# Mutating a helical minibinder against an XRE family transcriptional regulator

The target was an XRE family transcriptional regulator from an Acidobacteriota bacterium, possibly a single domain of the protein.

Target sequence: MDDTVRRLVALCGIFAESTGRSISTVSRYATGSGETIARLRRGHAITTRRAERALRFLSDNWPEPVEWPADIPRPAVAPDPADEPDLPVPALGDGRDALSVEPLSSN

Starting binder sequence: SLDALKRAYNETKRLYRAVGMENIMKAQDKMVKRMKKKGYSEDEIYEAKEEYDDAAEDLREALRARIYALRRIIEELQ

The two are predicted to dock like this:
């Protein structure tokens, strides 16, 4: 079994057990489909990119009382840019919405 | 202009929030419902979910990168 697959299945199992959620629910949040972990257990593959996305989700949302397994590298928890405050700008005069196009065009 | 860059930063963040995980999952649920009504198999639906998730992640990664690039440029100009 691919080591990445083994790690992901283990992490989802621990997450589900410690949060009281079904493995299908955890699978859906981490990977976009409730079937992913079950399919990995049956020998289906996962791309490196999808696995890394799932690991980031699990790391960002890991239940606080449970220790992350020491043998699995944990992605750093990064601030979500959506949480940064907007920058102050003057309102557009005259109500024109001319900036619907790319504002940094230099052509 | 610096103001135009700041507007682009704010607008890009708004778009990124609009394609957040909750909205992506809601839209995917609608797609799955439509596929089930049309008689697609479980495997076909799973593959469509994977394609949807890849496209959504590509969009989110692009928006995230643009937010960081705009922030850096704005900081350099101030």
């Amino acid at each position: 079994m691919d080591d990445t697959v083994r790690r992901l299945v283990a992490l989802c199992g621990i997450f589900a057990e410690s949060t009281g959620r079904s493995i299908s629910t955890v699978s859906r949040y981490a990977t976009g489909s409730g079937e992913t972990i079950a399919r990995l257990r049956r020998g289906h593959a996962i791309t490196t990119r999808r696995a890394e996305r799932a690991l980031r989700f699990l790391s960002d949302n890991w239940p606080e009382p449970v220790e992350w397994p020491a043998d699995i590298p944990r992605p750093a928890v990064a601030p979500d840019p959506a949480d940064e405050p907007d920058l102050p700008v003057p309102a557009l005069g005259d109500g024109r919405d001319a900036l619907s196009v790319e504002p940094l065009s230099s052509n | 202009s610096l103001d135009a860059l700041k507007r682009a930063y704010n607008e890009t963040k708004r778009l990124y929030r609009a394609v957040g995980m909750e909205n992506i999952m809601k839209a995917q649920d609608k797609m799955v419902k439509r596929m089930k009504k049309k008689g697609y198999s479980e495997d076909e639906i799973y593959e469509a979910k994977e394609e949807y998730d890849d496209a959504a992640e590509d969009l989110r990664e692009a928006l995230r990168a643009r937010i960081y690039a705009l922030r850096r440029i704005i900081e350099e100009l101030q």

The site had two parts. Helices 2 and 3 of the 78-residue binder faced a largely helical, basic surface that included target Arg28, Arg39, Arg49, Arg50 and Arg53, with a short loop at Gly32 and Ser33. Helix 1 and the end of helix 3 met an acidic, proline-rich stretch of the target around Pro81 to Leu92.

All structures and binding effects described here were computed, not measured. Each candidate was made by mutating the template, the best binder so far, and was compared with it.

## Candidate 1: Met25→Asp, Lys49→Ser and Arg71→Asn

In helix 2, Met25 lay against target Arg28 and Tyr29. In helix 3, Lys49 and Arg71 formed salt bridges with target Glu35 and Glu84, respectively. Predicted binding was greatly reduced, and the starting design remained the template.

The binder could not be placed reliably, so its new contacts were unknown. Putting a short, charged side chain at a nonpolar packing position may have been costly, but the three effects could not be separated.

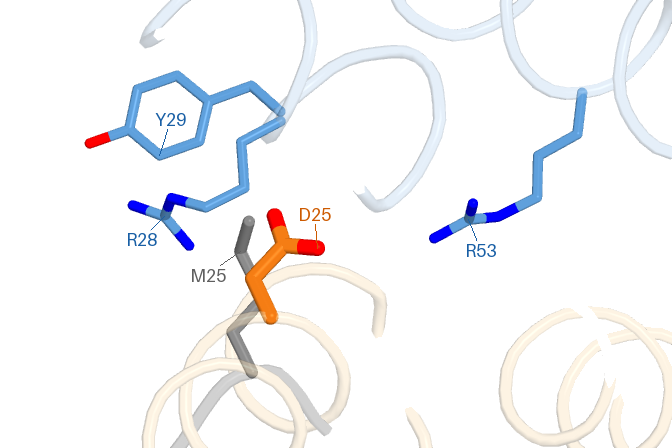
Met25→Asp is shown with the old side chain in gray, the new one in orange, and target Arg28, Tyr29 and Arg53 in blue. The close-ups each come from a single predicted structure, whose polar contacts are dashed; the discussion ignores those that don't recur across predictions.

## Candidate 2: Met25→Leu, Tyr46→Phe and Glu57→Met

Met25, beside target Arg28 and Tyr29, was now mutated along with two helix 3 residues. Tyr46 had rested on target Ser33, Glu35 and Arg39, and Glu57 had paired with target Arg53 and Arg56. Predicted binding improved, and all three mutations entered the template.

Leu25 preserved the methionine's contacts, Phe46 additionally reached target Thr36, and Met57 lay against target Arg53. That arginine gained salt bridges from binder Asp54, Asp58 and Glu61, although binder Lys49 lost its bridge. Nonpolar packing flanked by charge pairs may suit arginine, whose charged tip sits on a hydrocarbon stem.

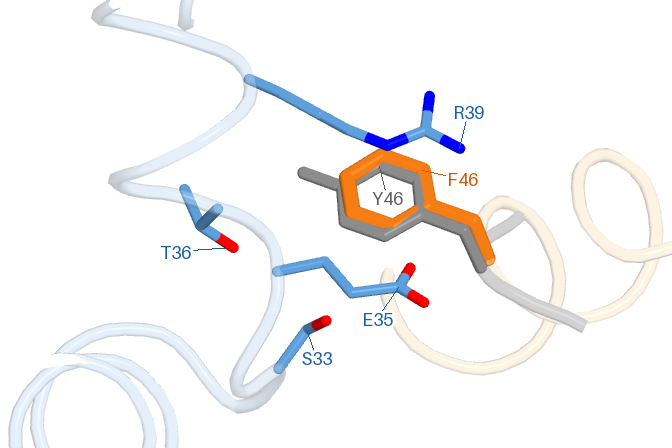
Tyr46→Phe is shown with target Ser33, Glu35, Thr36 and Arg39.

## Candidate 3: Asp43→Glu and Asp53→Trp

Both aspartates belonged to helix 3. Asp43 paired with target Arg39, while Asp53 touched target Gly32 and paired with Arg50. The two mutations improved predicted binding and were carried forward.

Glu43 kept its salt bridge. Trp53 gave up the charge pair but covered target Thr31 and Gly32 and hydrogen-bonded to the Thr31 backbone. Glycine leaves the main chain accessible to a flat ring, a plausible source of the gain, although the tryptophan was not tested alone.

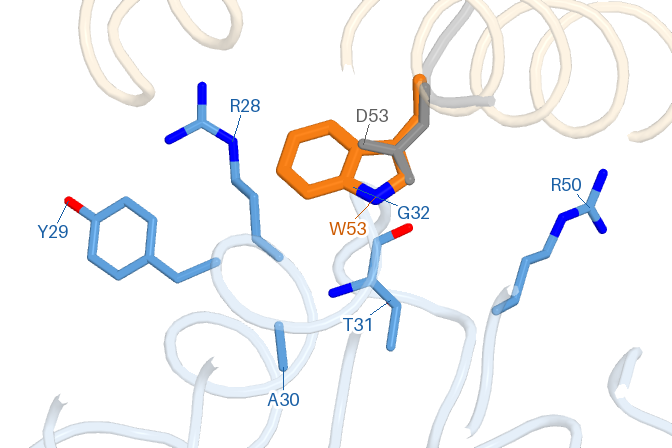
Asp53→Trp appears beside target Arg28 through Gly32 and Arg50.

## Candidate 4: Glu43→Lys and Phe46→Lys

Glu43 paired with target Arg39, and Phe46 lay across target Ser33, Glu35 and Arg39. With lysine at both positions, predicted binding was essentially unchanged, and the template was kept.

Lys43 had no lasting contact, and Lys46 brought a positive charge close to target Arg39. These changes looked unfavorable, so the contacts did not explain the tolerance.

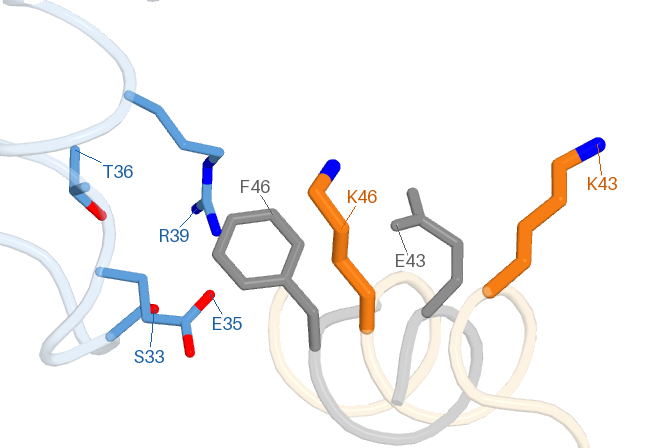
Phe46→Lys and Glu43→Lys are drawn with target Ser33, Glu35, Thr36 and Arg39.

## Candidate 5: Asp3→Asn, Tyr16→Arg and Asp58→Pro

In helix 1, Asp3 touched target Pro90, and Tyr16 touched target Pro81 and Ala82. Asp58, in helix 3, bridged target Arg49 and Arg53. This combination reduced predicted binding and was set aside.

Asn3 kept its contact, and Arg16 exchanged target Pro81 for a salt bridge with Asp80. Pro58 only grazed target Arg53. Proline lacks the amide hydrogen needed within a helix, so distortion of helix 3 was a likely, though unisolated, cause.

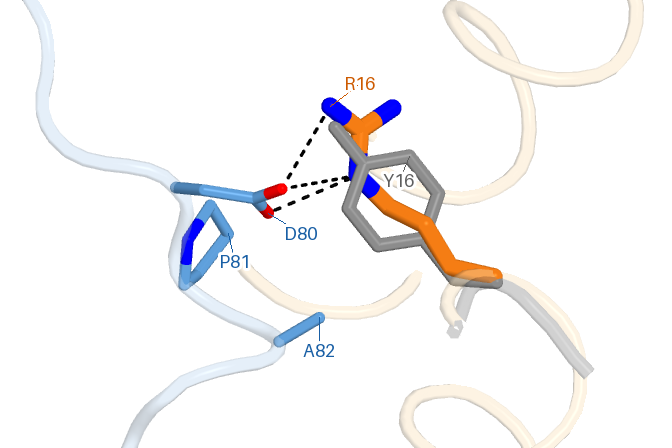
Tyr16→Arg is shown with target Asp80, Pro81 and Ala82.

## Candidate 6: Arg7→Ala and Arg64→Asn

Arg7, in helix 1, lay against target Val89 and Leu92 and hydrogen-bonded to the Pro90 backbone. Arg64, in helix 3, similarly engaged target Pro81 and the Pro79 backbone. Predicted binding was about the same, so neither mutation was adopted.

Ala7 scarcely reached target Val89, while Asn64 still met target Pro81. The lost hydrogen bonds apparently contributed little, perhaps because water could replace them.

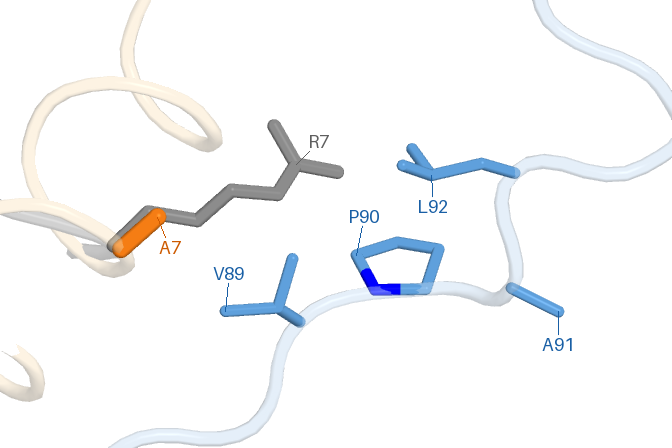
Arg7→Ala appears with target Val89 through Leu92.

## Candidate 7: Met21→Ile and Gln28→Ile

In helix 2, Met21 only brushed target Tyr29, and Gln28 hydrogen-bonded to the backbone of target Gly32. Predicted binding was improved, and this candidate became the template.

Neither isoleucine made much contact itself. Instead, binder Glu22 gained packing and a hydrogen bond with target Tyr29, while binder Leu25 reached target Gly32 and lost its backbone hydrogen bond to target Arg28. The mutations may have acted indirectly, by adjusting how helix 2 sat.

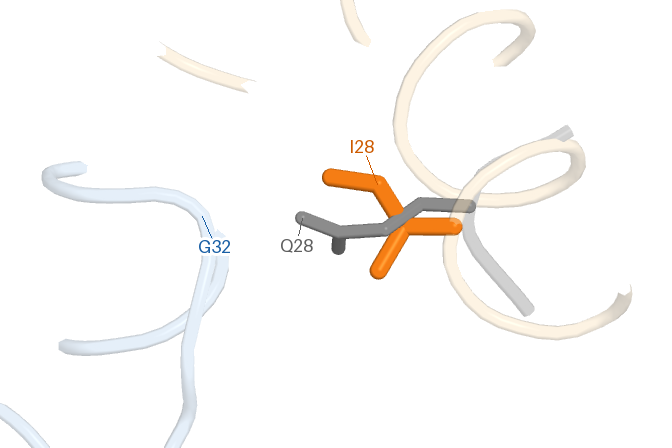
Gln28→Ile is drawn beside target Gly32.

## Candidate 8: Arg7→Asn and Tyr16→His

Arg7 contacted target Val89, Pro90 and Leu92, and Tyr16 covered target Pro81 and Ala82. The mutations left predicted binding effectively unchanged and were not retained.

Asn7 preserved the packing without the backbone hydrogen bond, and His16 kept only target Ala82. Neither position seemed to need the full reach of its original side chain.

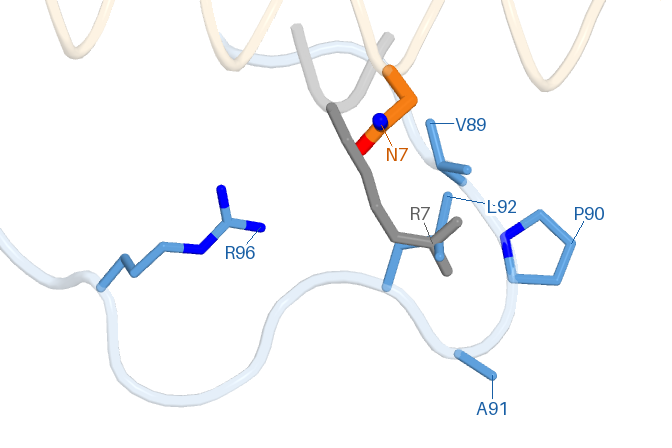
Arg7→Asn is shown with target Val89 through Leu92 and Arg96.

## Candidate 9: Arg64→Tyr and Arg71→Val

Late in helix 3, Arg64 met target Pro79 and Pro81, and Arg71 paired with target Glu84. No appreciable change in predicted binding followed, and the template stood.

Tyr64 reproduced the arginine's contacts, whereas Val71 made no stable contact. Binder Arg17 gained a salt bridge to target Asp86, so the lost charge pair may have been either offset or unimportant.

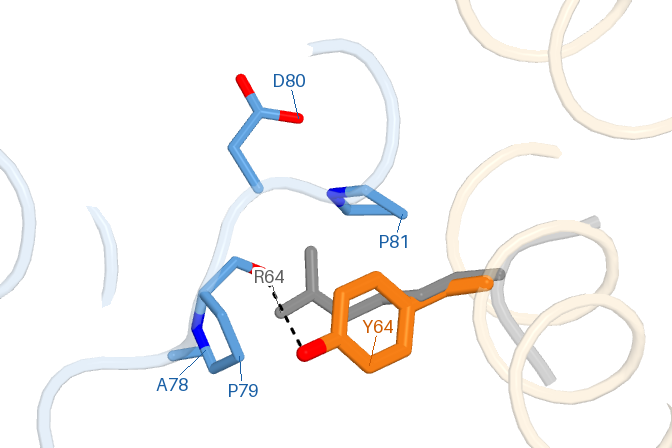
Arg64→Tyr appears with target Ala78 through Pro81.

## Candidate 10: Asp29→Ser and Ile74→Leu

Asp29, in helix 2, formed a salt bridge with target Arg28, and Ile74, in helix 3, rested on target Leu87. Predicted binding stayed level with that of the template, which was kept.

Both new side chains made only glancing contact. Added interactions, including binder Ile21 against target Tyr29, may have compensated.

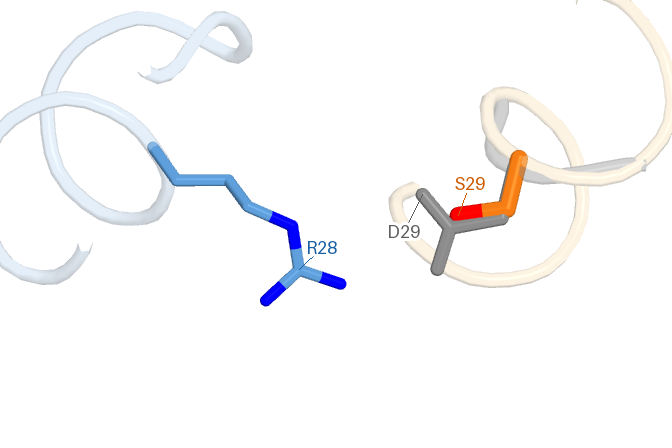
Asp29→Ser is shown beside target Arg28.

## Candidate 11: Arg7→Leu, Glu50→Asp and Arg64→Met

Glu50, in helix 3, paired with target Arg50. Arg7 and Arg64 hydrogen-bonded to the target backbone at Pro90 and Pro79, respectively. Predicted binding was practically unchanged, and the mutations were dropped.

Asp50 maintained the salt bridge, Leu7 touched target Val89, and Met64 touched target Pro81. Packing without hydrogen bonds appeared sufficient at both former arginine positions.

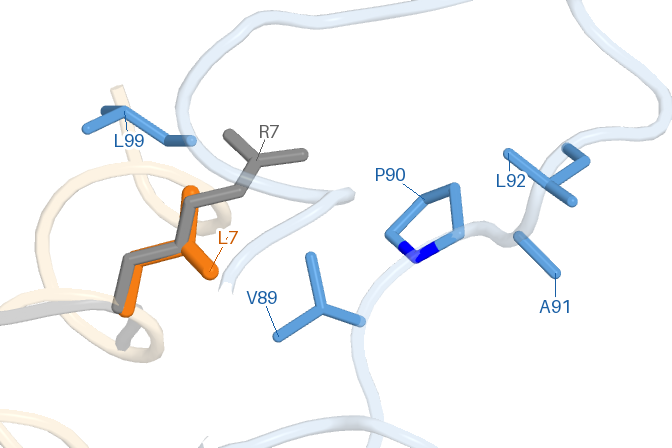
Arg7→Leu is drawn with target Val89 through Leu92 and Leu99.

## Candidate 12: Arg7→Trp and Asn10→Tyr

Arg7 lay along target Val89 and Leu92. One helical turn away, Asn10 touched target Asp86 and hydrogen-bonded to the Leu87 backbone. The aromatic pair left predicted binding about the same and was not adopted.

Tyr10 hydrogen-bonded to target Asp86, but Trp7 found no steady partner, and binder Asp3 and Lys6 lost their packing. This suggested that the start of helix 1 contributed little.

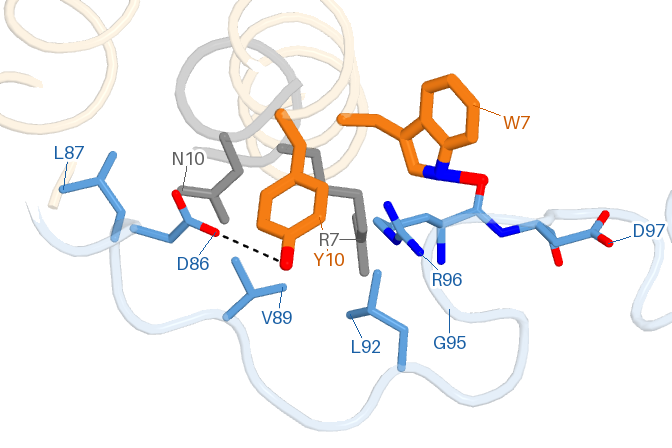
Asn10→Tyr and Arg7→Trp appear with target residues including Asp86, Leu87, Val89 and Leu92.

## Candidate 13: Arg17→Lys, Trp53→Phe and Met57→Leu

Arg17, in helix 1, touched target Ala82; Trp53 covered target Thr31 and Gly32; and Met57 lay against target Arg53. Predicted binding was essentially unchanged, leaving the template in place.

Each replacement kept the packing, and Phe53 also reached target Ala30. Because its ring could not donate the tryptophan's hydrogen bond, aromatic surface probably mattered more than that bond.

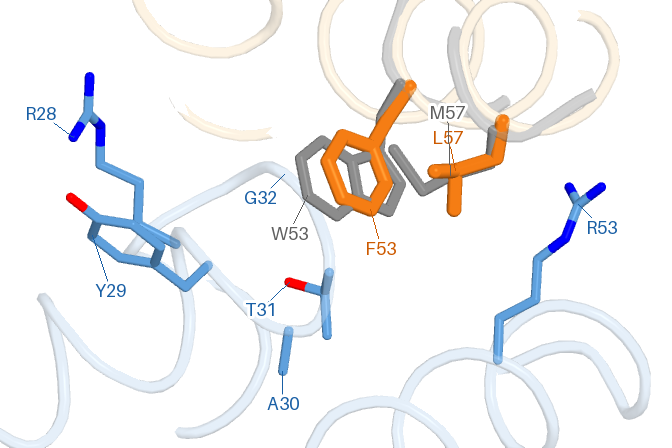
Trp53→Phe and Met57→Leu are shown with target Arg28 through Gly32 and Arg53.

## Candidate 14: Tyr16→Val and Phe46→Glu

Two rings were removed: Tyr16 from target Pro81 and Ala82, and Phe46 from target Ser33, Glu35 and Arg39. Predicted binding held roughly steady, and the template was retained.

Val16 still touched target Ala82. Glu46 hydrogen-bonded to target Ser33 and lay against Glu35 and Arg39. As with lysine earlier, position 46 appeared not to require a ring.

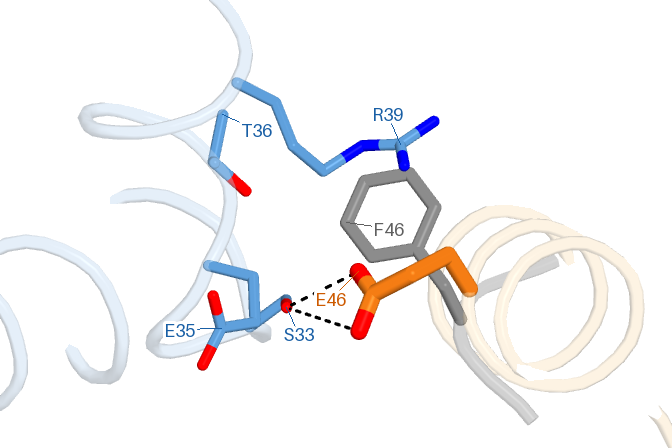
Phe46→Glu is drawn with target Ser33, Glu35, Thr36 and Arg39.

## Candidate 15: Lys6→Arg, Asp58→Gly and Arg64→Lys

Lys6, in helix 1, rested on target Leu87 and Val89; Asp58 bridged target Arg49 and Arg53; and Arg64 met target Pro79 and Pro81. The candidate showed no clear change in predicted binding and was set aside.

Arg6 and Lys64 kept the packing. Gly58 lost the salt bridges, while binder Asp54 gained one with target Arg53. Loss of these bridges alone was therefore unlikely to explain candidate 5.

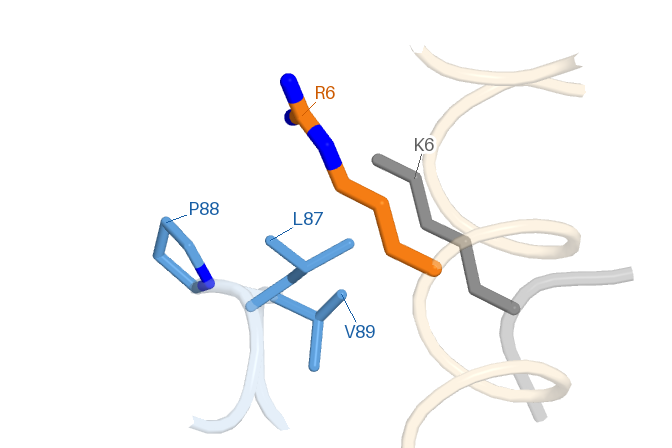
Lys6→Arg appears beside target Leu87, Pro88 and Val89.

## Candidate 16: Asp3→Asn and Met57→Leu

Asp3 touched target Pro90, and Met57 touched target Arg53. Predicted binding was effectively unchanged, so the template stayed.

Both contacts survived these conservative mutations. The tolerance of Asn3 pointed to Pro58 or Arg16 as the liability in candidate 5.

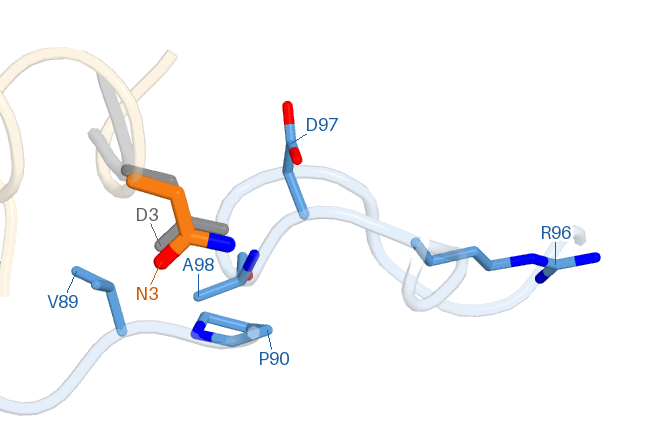
Asp3→Asn is shown with target Val89, Pro90 and Arg96 through Ala98.

## Candidate 17: Asp29→Ser, Glu43→Gln and Asp54→Glu

These three acidic residues paired with target Arg28, Arg39 and Arg50, respectively. Mutating them left predicted binding about the same, and none of the mutations was kept.

Ser29 lost contact, Gln43 hydrogen-bonded to target Arg39, and the longer Glu54 bridged target Arg50 and Arg53. The salt bridges on this surface seemed partly redundant.

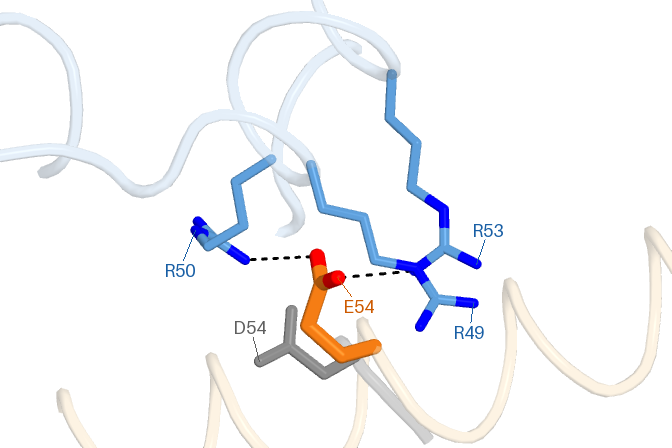
Asp54→Glu is drawn with target Arg49, Arg50 and Arg53.

## The final design and what the target favors

Candidate 7 was the best design, with predicted binding greatly improved over the start and a confidently modelled interface. It carried Met21→Ile, Met25→Leu, Gln28→Ile, Asp43→Glu, Tyr46→Phe, Asp53→Trp and Glu57→Met.

Final binder sequence: SLDALKRAYNETKRLYRAVGIENILKAIDKMVKRMKKKGYSEEEIFEAKEEYWDAAMDLREALRARIYALRRIIEELQ

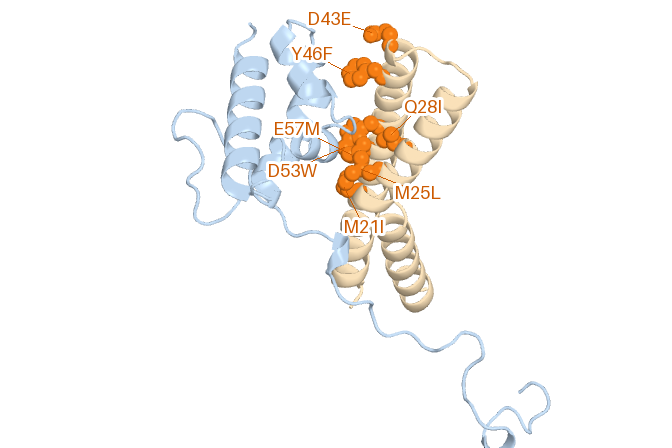
The final complex is shown with the target in pale blue, the binder in pale orange and the mutated side chains as orange spheres.

The predictions favored nonpolar packing on the target's basic surface: leucine at binder position 25 against target Arg28, Tyr29 and Gly32; tryptophan or phenylalanine at 53 over target Thr31 and Gly32; and methionine or leucine at 57 against target Arg53. Isoleucines at binder positions 21 and 28 seemed to help indirectly. Every gain came from grouped mutations, so individual contributions remained uncertain.

Around this core, acidic binder residues at 50, 54, 58 and 61 met target arginines, while binder Tyr9, Lys13, Ile67 and Tyr68, none of them mutated, held the proline-rich stretch. Binder positions 7, 43, 46 and 64 accepted varied chemistry. The predictions argued most for avoiding aspartate at 25 and proline within helix 3, although the accompanying Ser49, Asn71 and Arg16 were never cleared of blame.